# Mutating an antibody Fv against a cellobiose-specific PTS IIA component

The target was the cellobiose-specific IIA component of a PTS system from Eubacteriales.

Target sequence (residues cited without a prefix): MEMNEMVIFGIISNAGNARGFAYEAIEAAEKSEFEKADALLKEGHEAIGEAHKFQTEMIHAEAQGNHIEFNIILVHAQDHLMTAMSELNMAEKFIKLYRKMEEKCGGSK

Starting Fv (heavy chain H: and light chain L:, each numbered sequentially): VH: EVQLQQSGPELVKPGASVKISCKASGYLEYSPYVNWMKQSPEKSLEWIGEINTDDGKTTDNQKFKAKATLTVDKSSSTAYMQLKSLTSEDSAVYYCARDNIYYWGQGTSVTVSS VL: DIVLTQSPASLAVSLGQRATISCRASESVSTRRGVRLQWYQQKPGQPPKVLIYAASMLQSGVPARFSGSGSGTDFSLNIHPVEEDDIAMYFCQQRNTLPRTFGGGTKLEIK

Nothing was measured in a laboratory; all structures and outcomes were computational predictions.

1. Mutating H:Glu50 to Asp in CDR-H2 increased predicted affinity. The glutamate had formed a salt bridge with Lys42 but lay near the like charge of Glu46. The shorter aspartate kept the bridge and may have eased that repulsion, while H:Thr59 gained a hydrogen bond to Lys42. This design became the baseline.

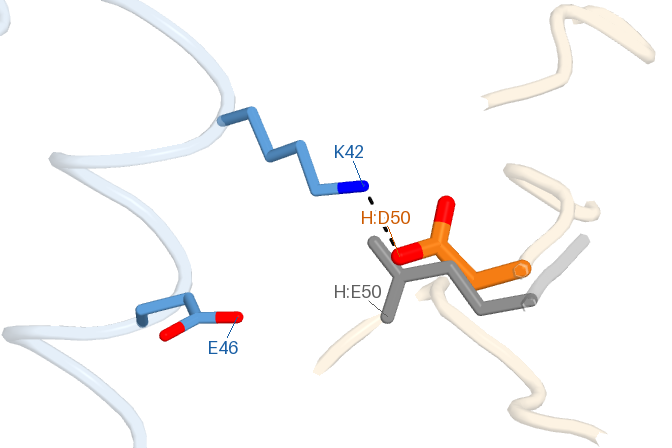
H:Glu50 to Asp beside Lys42 and Glu46, with the old side chain gray, the new one orange and target residues blue. Only one of the repeated predictions is pictured each time, with dashes for its possible hydrogen bonds; only those that persist from model to model count as bonds in the text.

2. With H:Asp54 to Asn in CDR-H2, computed binding stayed about level. The aspartate had sat near another acid, Glu92, which the neutral amide only grazed. Removing this like-charge pairing brought no evident benefit, and the baseline was kept.

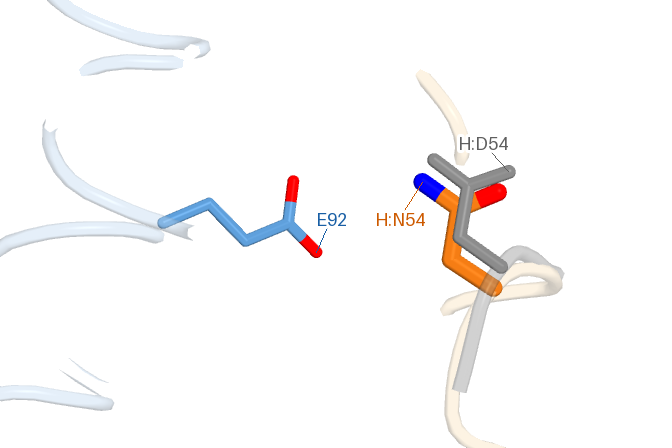
H:Asp54 to Asn, shown with Glu92.

3. Combining H:Asp50 to Asn with L:Tyr53 to Asn sharply decreased predicted affinity. In the baseline, the aspartate had paired with Lys42, and the framework tyrosine had rested against Lys53, Phe54 and Glu57. The variant could not be placed reliably on the target, so its contacts were unknown. Losing the charge, the ring or both could have been responsible, and the pair was discarded.

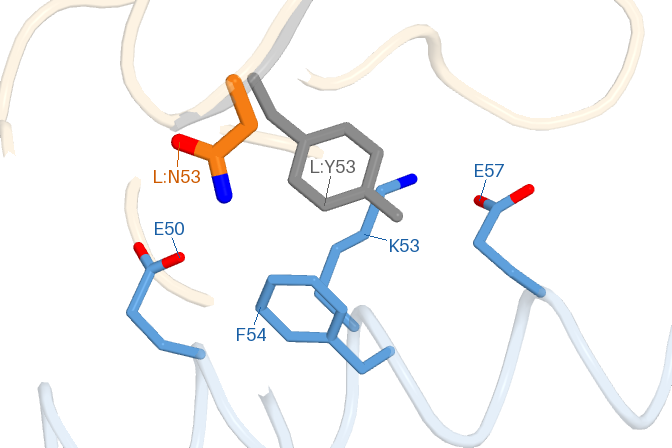
L:Tyr53 to Asn, overlaid on the earlier design's pose, with Glu50, Lys53, Phe54 and Glu57.

4. Changing H:Asn100 to Gln in CDR-H3 left the modelled interface about as good as before. The asparagine had hydrogen-bonded to Glu50 and the backbone of Glu46, and lain against Glu46 and Gly49. The longer glutamine retained only the Gly49 contact, while H:Pro32 lost its packing on His45 and H:Tyr102 its packing on Glu50. The contacts did not explain why this cost so little. The baseline stood.

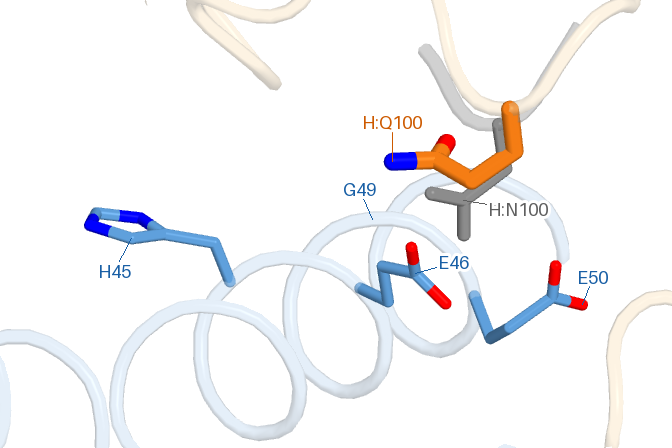
H:Asn100 to Gln among His45, Glu46, Gly49 and Glu50.

5. When H:Asn100 to Gly was paired with H:Tyr102 to Asn, computed binding went down. Both CDR-H3 residues had hydrogen-bonded to Glu50, and the tyrosine had also packed against Glu50 and Lys53. Glycine merely brushed Lys53, and the new asparagine found no stable partner. Lys53 exchanged a hydrogen bond with L:Gln59 for one with L:Gln38 and came near the positive L:Arg95. Shrinking both side chains probably removed too much contact, and neither mutation was kept.

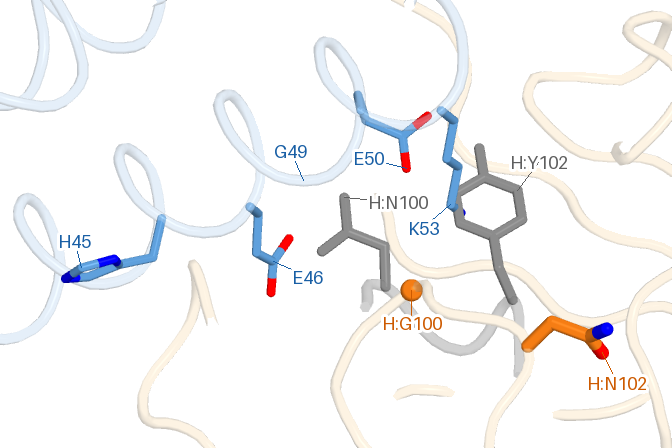
H:Asn100 to Gly and H:Tyr102 to Asn, with His45, Glu46, Gly49, Glu50 and Lys53.

6. After H:Tyr33 to Asp and L:Arg95 to Tyr, the modelled interface deteriorated severely. The CDR-H1 tyrosine had lain against Lys42 and His45, and the CDR-L3 arginine had formed salt bridges with Glu46 and Glu50. No dependable binding geometry emerged for the variant. Adding an acid and removing a base near these glutamates was plausibly unfavorable, though the two effects could not be separated. The baseline was retained.

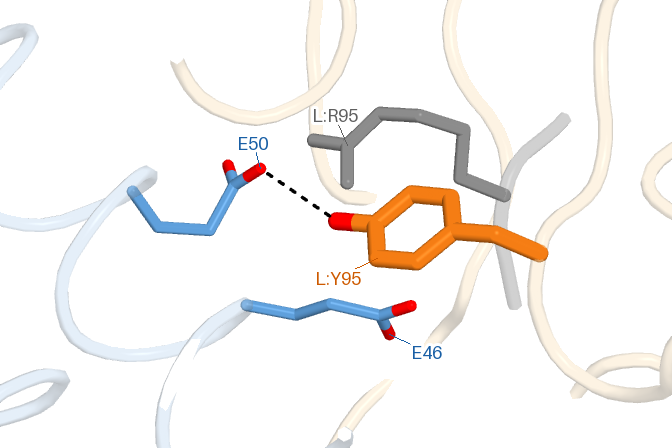
L:Arg95 to Tyr, shown with Glu46 and Glu50.

7. Introducing L:Leu58 to Phe with L:Arg100 to Ser left predicted affinity essentially unchanged. Either residue at L:58 in CDR-L2 only skimmed Glu57. In CDR-L3, serine gave up the arginine's salt bridge to Glu46 but also ended its like-charge approach to Lys42, so loss and relief may have cancelled. Elsewhere, L:Arg36 lost a bridge to Glu43 and L:Ser60 settled against His60. Neither mutation was adopted.

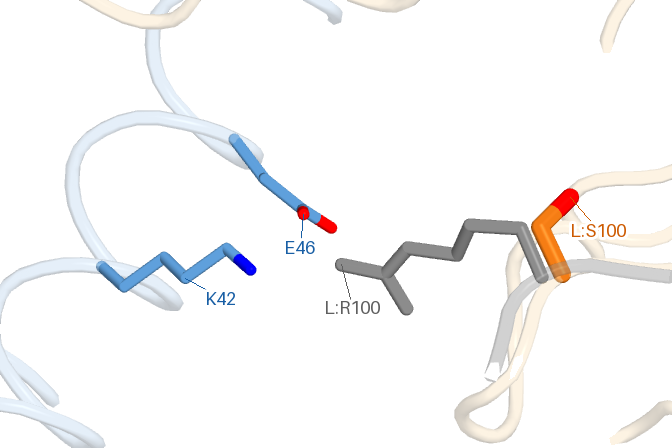
L:Arg100 to Ser beside Lys42 and Glu46.

8. Following H:Tyr103 to Asn and L:Ser60 to Tyr, computed binding held roughly steady. The CDR-H3 mutation removed only marginal contacts with Lys53 and Thr56. In CDR-L2, tyrosine preserved the backbone hydrogen bond to Glu57 but traded serine's other bonds, to Glu57 and His60, for one to Gln64 and packing along His60, Ala61 and Gln64. The exchange appeared even, and the baseline stayed.

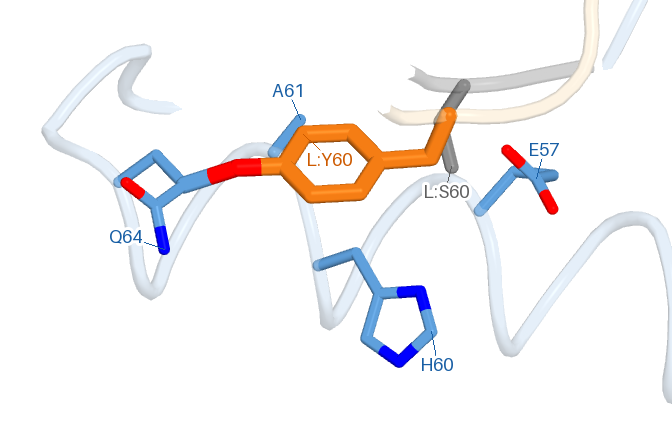
L:Ser60 to Tyr with Glu57, His60, Ala61 and Gln64.

9. With H:Glu29 to Leu and H:Asn52 to Tyr, the modelled interface improved. Position H:29 in CDR-H1 had no lasting target contact before or after. H:Asn52 in CDR-H2 had none either, but the larger tyrosine reached Glu92, packing against it and forming a hydrogen bond. That reach was the likelier source of the gain, although it was not tested alone. Meanwhile, H:Asn100 lost its packing on Gly49 and L:Ser60 gained packing on His60. Both mutations entered the baseline.

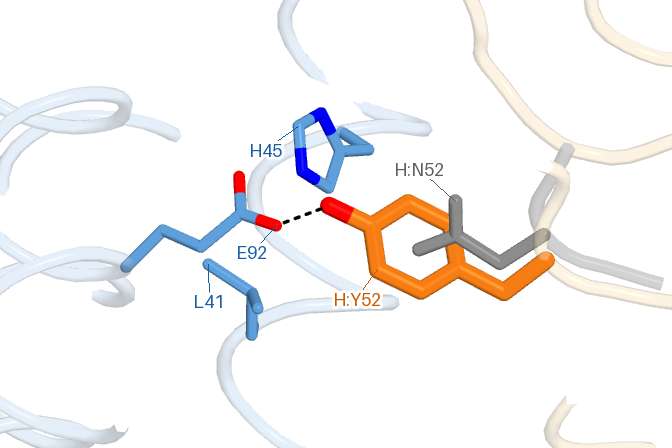
H:Asn52 to Tyr with Leu41, His45 and Glu92.

10. The reversion H:Leu29 to Glu, together with H:Thr59 to Trp, increased predicted affinity. Position H:29 still made no stable contact. In CDR-H2, threonine's hydrogen bond to Lys42 gave way to tryptophan packing across Asp38, Ala39 and Lys42. The broad indole probably suited the helix surface left accessible by the small alanine. Nearby, H:Tyr33 gained a hydrogen bond to His45, H:Tyr52 packed against that histidine, and H:Lys57 bridged to Glu35, although L:Arg36 lost a bridge to Glu46. This variant became the baseline.

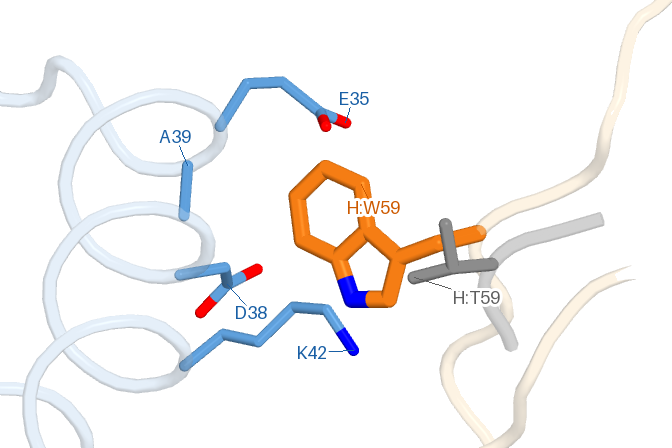
H:Thr59 to Trp with Glu35, Asp38, Ala39 and Lys42.

11. On mutating H:Ser31 to Leu and H:Tyr52 to Asp, computed binding went down steeply. In CDR-H1, leucine pressed against His45 and Gly49, which serine had only grazed. Aspartate lost the tyrosine's hold on His45 and Glu92. Also gone were the H:Pro32 packing and H:Tyr33 hydrogen bond at His45, and a salt bridge from H:Asp54 to Lys96. Replacing a ring with an acid near Glu92 was a likely cause, but crowding by leucine could not be excluded. The pair was rejected.

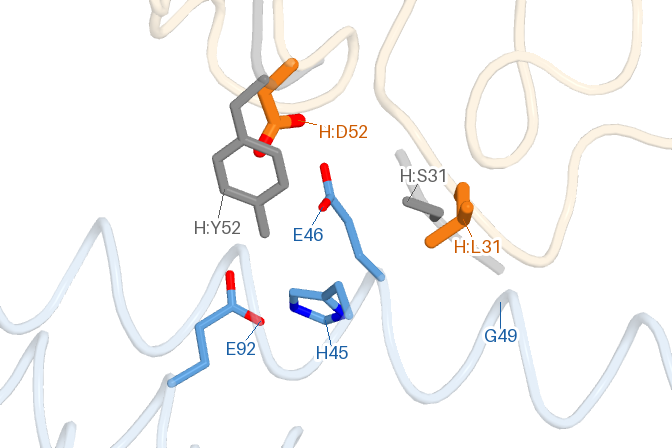
H:Ser31 to Leu and H:Tyr52 to Asp, with His45, Glu46, Gly49 and Glu92.

12. Pairing H:Ser31 to Thr with L:Arg95 to Tyr decreased predicted affinity. Threonine, like serine, hardly met the target. The tyrosine packed against Glu50 and hydrogen-bonded to it, but a neutral ring was probably a poor substitute for salt bridges to both Glu46 and Glu50. H:Tyr102 also lost its bond to Glu50, and H:Tyr33 and H:Tyr52 each lost an interaction with His45. The baseline was unchanged.

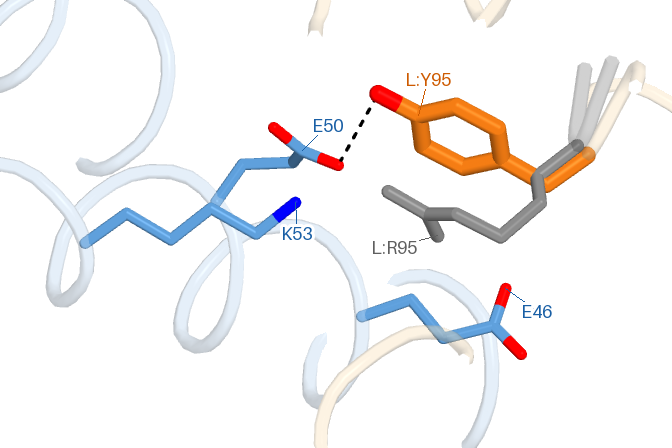
L:Arg95 to Tyr beside Glu46, Glu50 and Lys53.

13. The framework mutation L:Tyr53 to Arg made little difference to computed binding. Arginine's long side chain preserved the packing on Lys53 and Phe54 and added salt bridges to Glu50 and Glu57. H:Asp99 also engaged Lys53, while H:Tyr102 lost its hydrogen bond to Glu50. The new ion pairs may only have repaid that loss and the cost of removing water from the charges. Tyrosine stayed in the baseline.

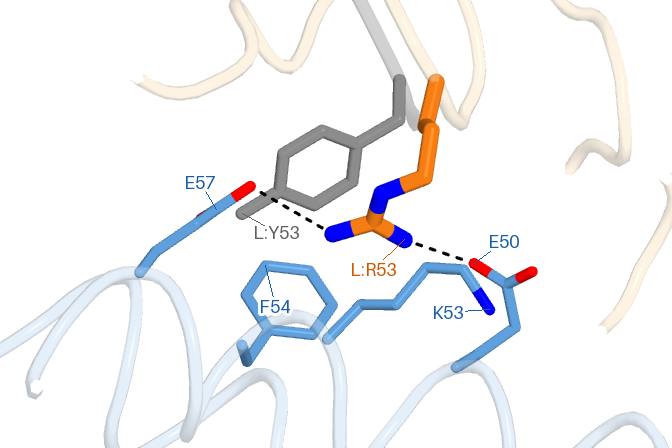
L:Tyr53 to Arg with Glu50, Lys53, Phe54 and Glu57.

14. With L:Arg95 to Tyr and L:Arg100 to Tyr, the modelled interface deteriorated. The CDR-L3 salt bridges to Glu46 and Glu50 were replaced by hydrogen bonds, from L:Tyr95 to Glu50 and Lys53 and from L:Tyr100 to Glu46. Heavy-chain contacts with His45 thinned, and H:Lys57 lost its bridge to Asp38. Since step 7 had tolerated the loss of L:Arg100, suspicion fell mainly on position L:95, although it was not mutated alone. Both arginines were retained.

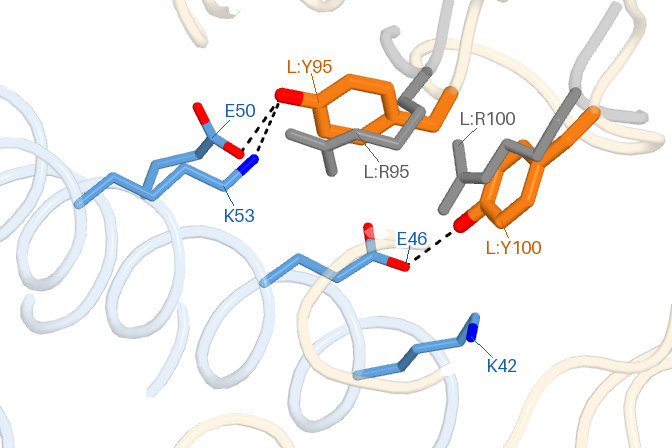
L:Arg95 to Tyr and L:Arg100 to Tyr, with Lys42, Glu46, Glu50 and Lys53.

15. Mutating L:Leu58 to Arg scarcely moved predicted affinity. Like leucine, arginine made only glancing contact with Glu57, and no salt bridge formed despite their opposite charges. The position seemed too peripheral to matter, and the mutation was dropped.

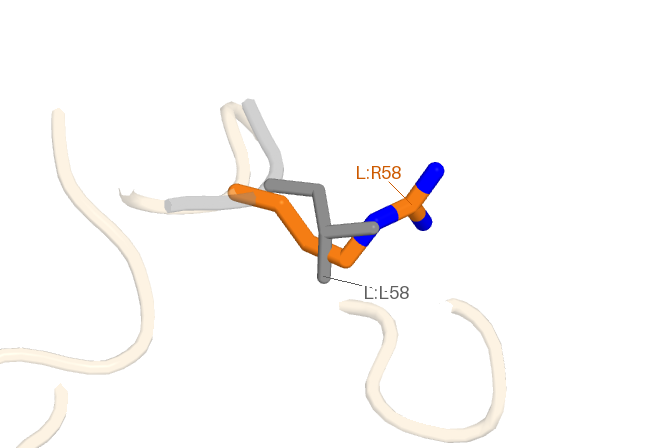
L:Leu58 to Arg, with no target residue near enough to be drawn.

16. After H:Asp54 to Asn and L:Ser56 to Met, computed binding remained about the same. Asparagine removed the like-charge pairing with Glu92 but also the salt bridge to Lys96. In CDR-L2, methionine packed against Met6, which serine had hardly reached, while H:Trp59 lost its packing on Ala39. Gains and losses may have balanced, and the baseline stood.

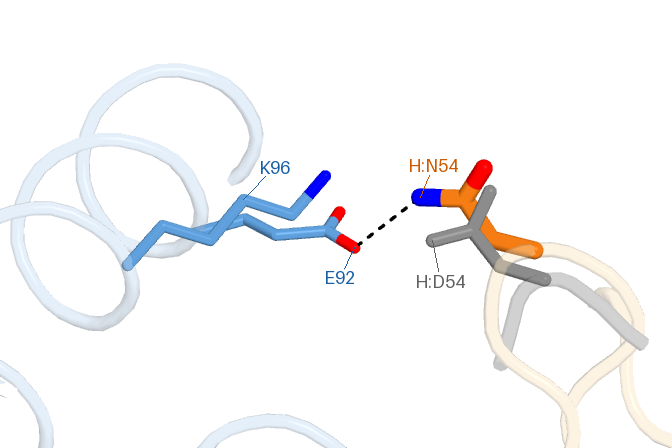
H:Asp54 to Asn, shown with Glu92 and Lys96.

The best design was the baseline from step 10, carrying H:Glu50 to Asp, H:Asn52 to Tyr and H:Thr59 to Trp, all in CDR-H2. Its predicted affinity was far above that of the starting Fv, and its interface was modelled with confidence.

Final sequence: VH: EVQLQQSGPELVKPGASVKISCKASGYLEYSPYVNWMKQSPEKSLEWIGDIYTDDGKTWDNQKFKAKATLTVDKSSSTAYMQLKSLTSEDSAVYYCARDNIYYWGQGTSVTVSS VL: DIVLTQSPASLAVSLGQRATISCRASESVSTRRGVRLQWYQQKPGQPPKVLIYAASMLQSGVPARFSGSGSGTDFSLNIHPVEEDDIAMYFCQQRNTLPRTFGGGTKLEIK

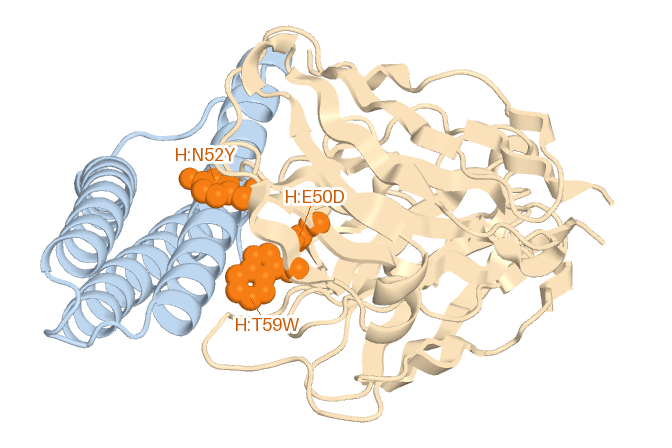
The whole final complex, with the target pale blue, the binder pale orange and side chains that differ from the start as orange spheres.

Against this helical, highly charged surface, the predictions favored aromatic packing combined with matched charges. In CDR-H2, they favored tryptophan at H:59 across Asp38, Ala39 and Lys42, tyrosine at H:52 reaching His45 and Glu92, and a short acid at H:50 for Lys42, although that acid again lay near Glu46 in the final model. They also favored keeping arginine at L:95 for Glu46 and Glu50, tyrosines at H:33 and H:102, and a side chain at L:53 large enough to cover Lys53 and Phe54. Apart from H:50, these preferences rested largely on paired mutations. L:Arg32 and L:Arg33 packed against Phe21 and bridged to Glu24 and Glu43 respectively, but were never varied.

The changes to avoid, according to the predictions, were replacing interface tyrosines with small polar or acidic residues and removing the positive charge at L:95. Mutations at H:54, L:56, L:58 and L:60 offered little predicted benefit, even when they added contacts.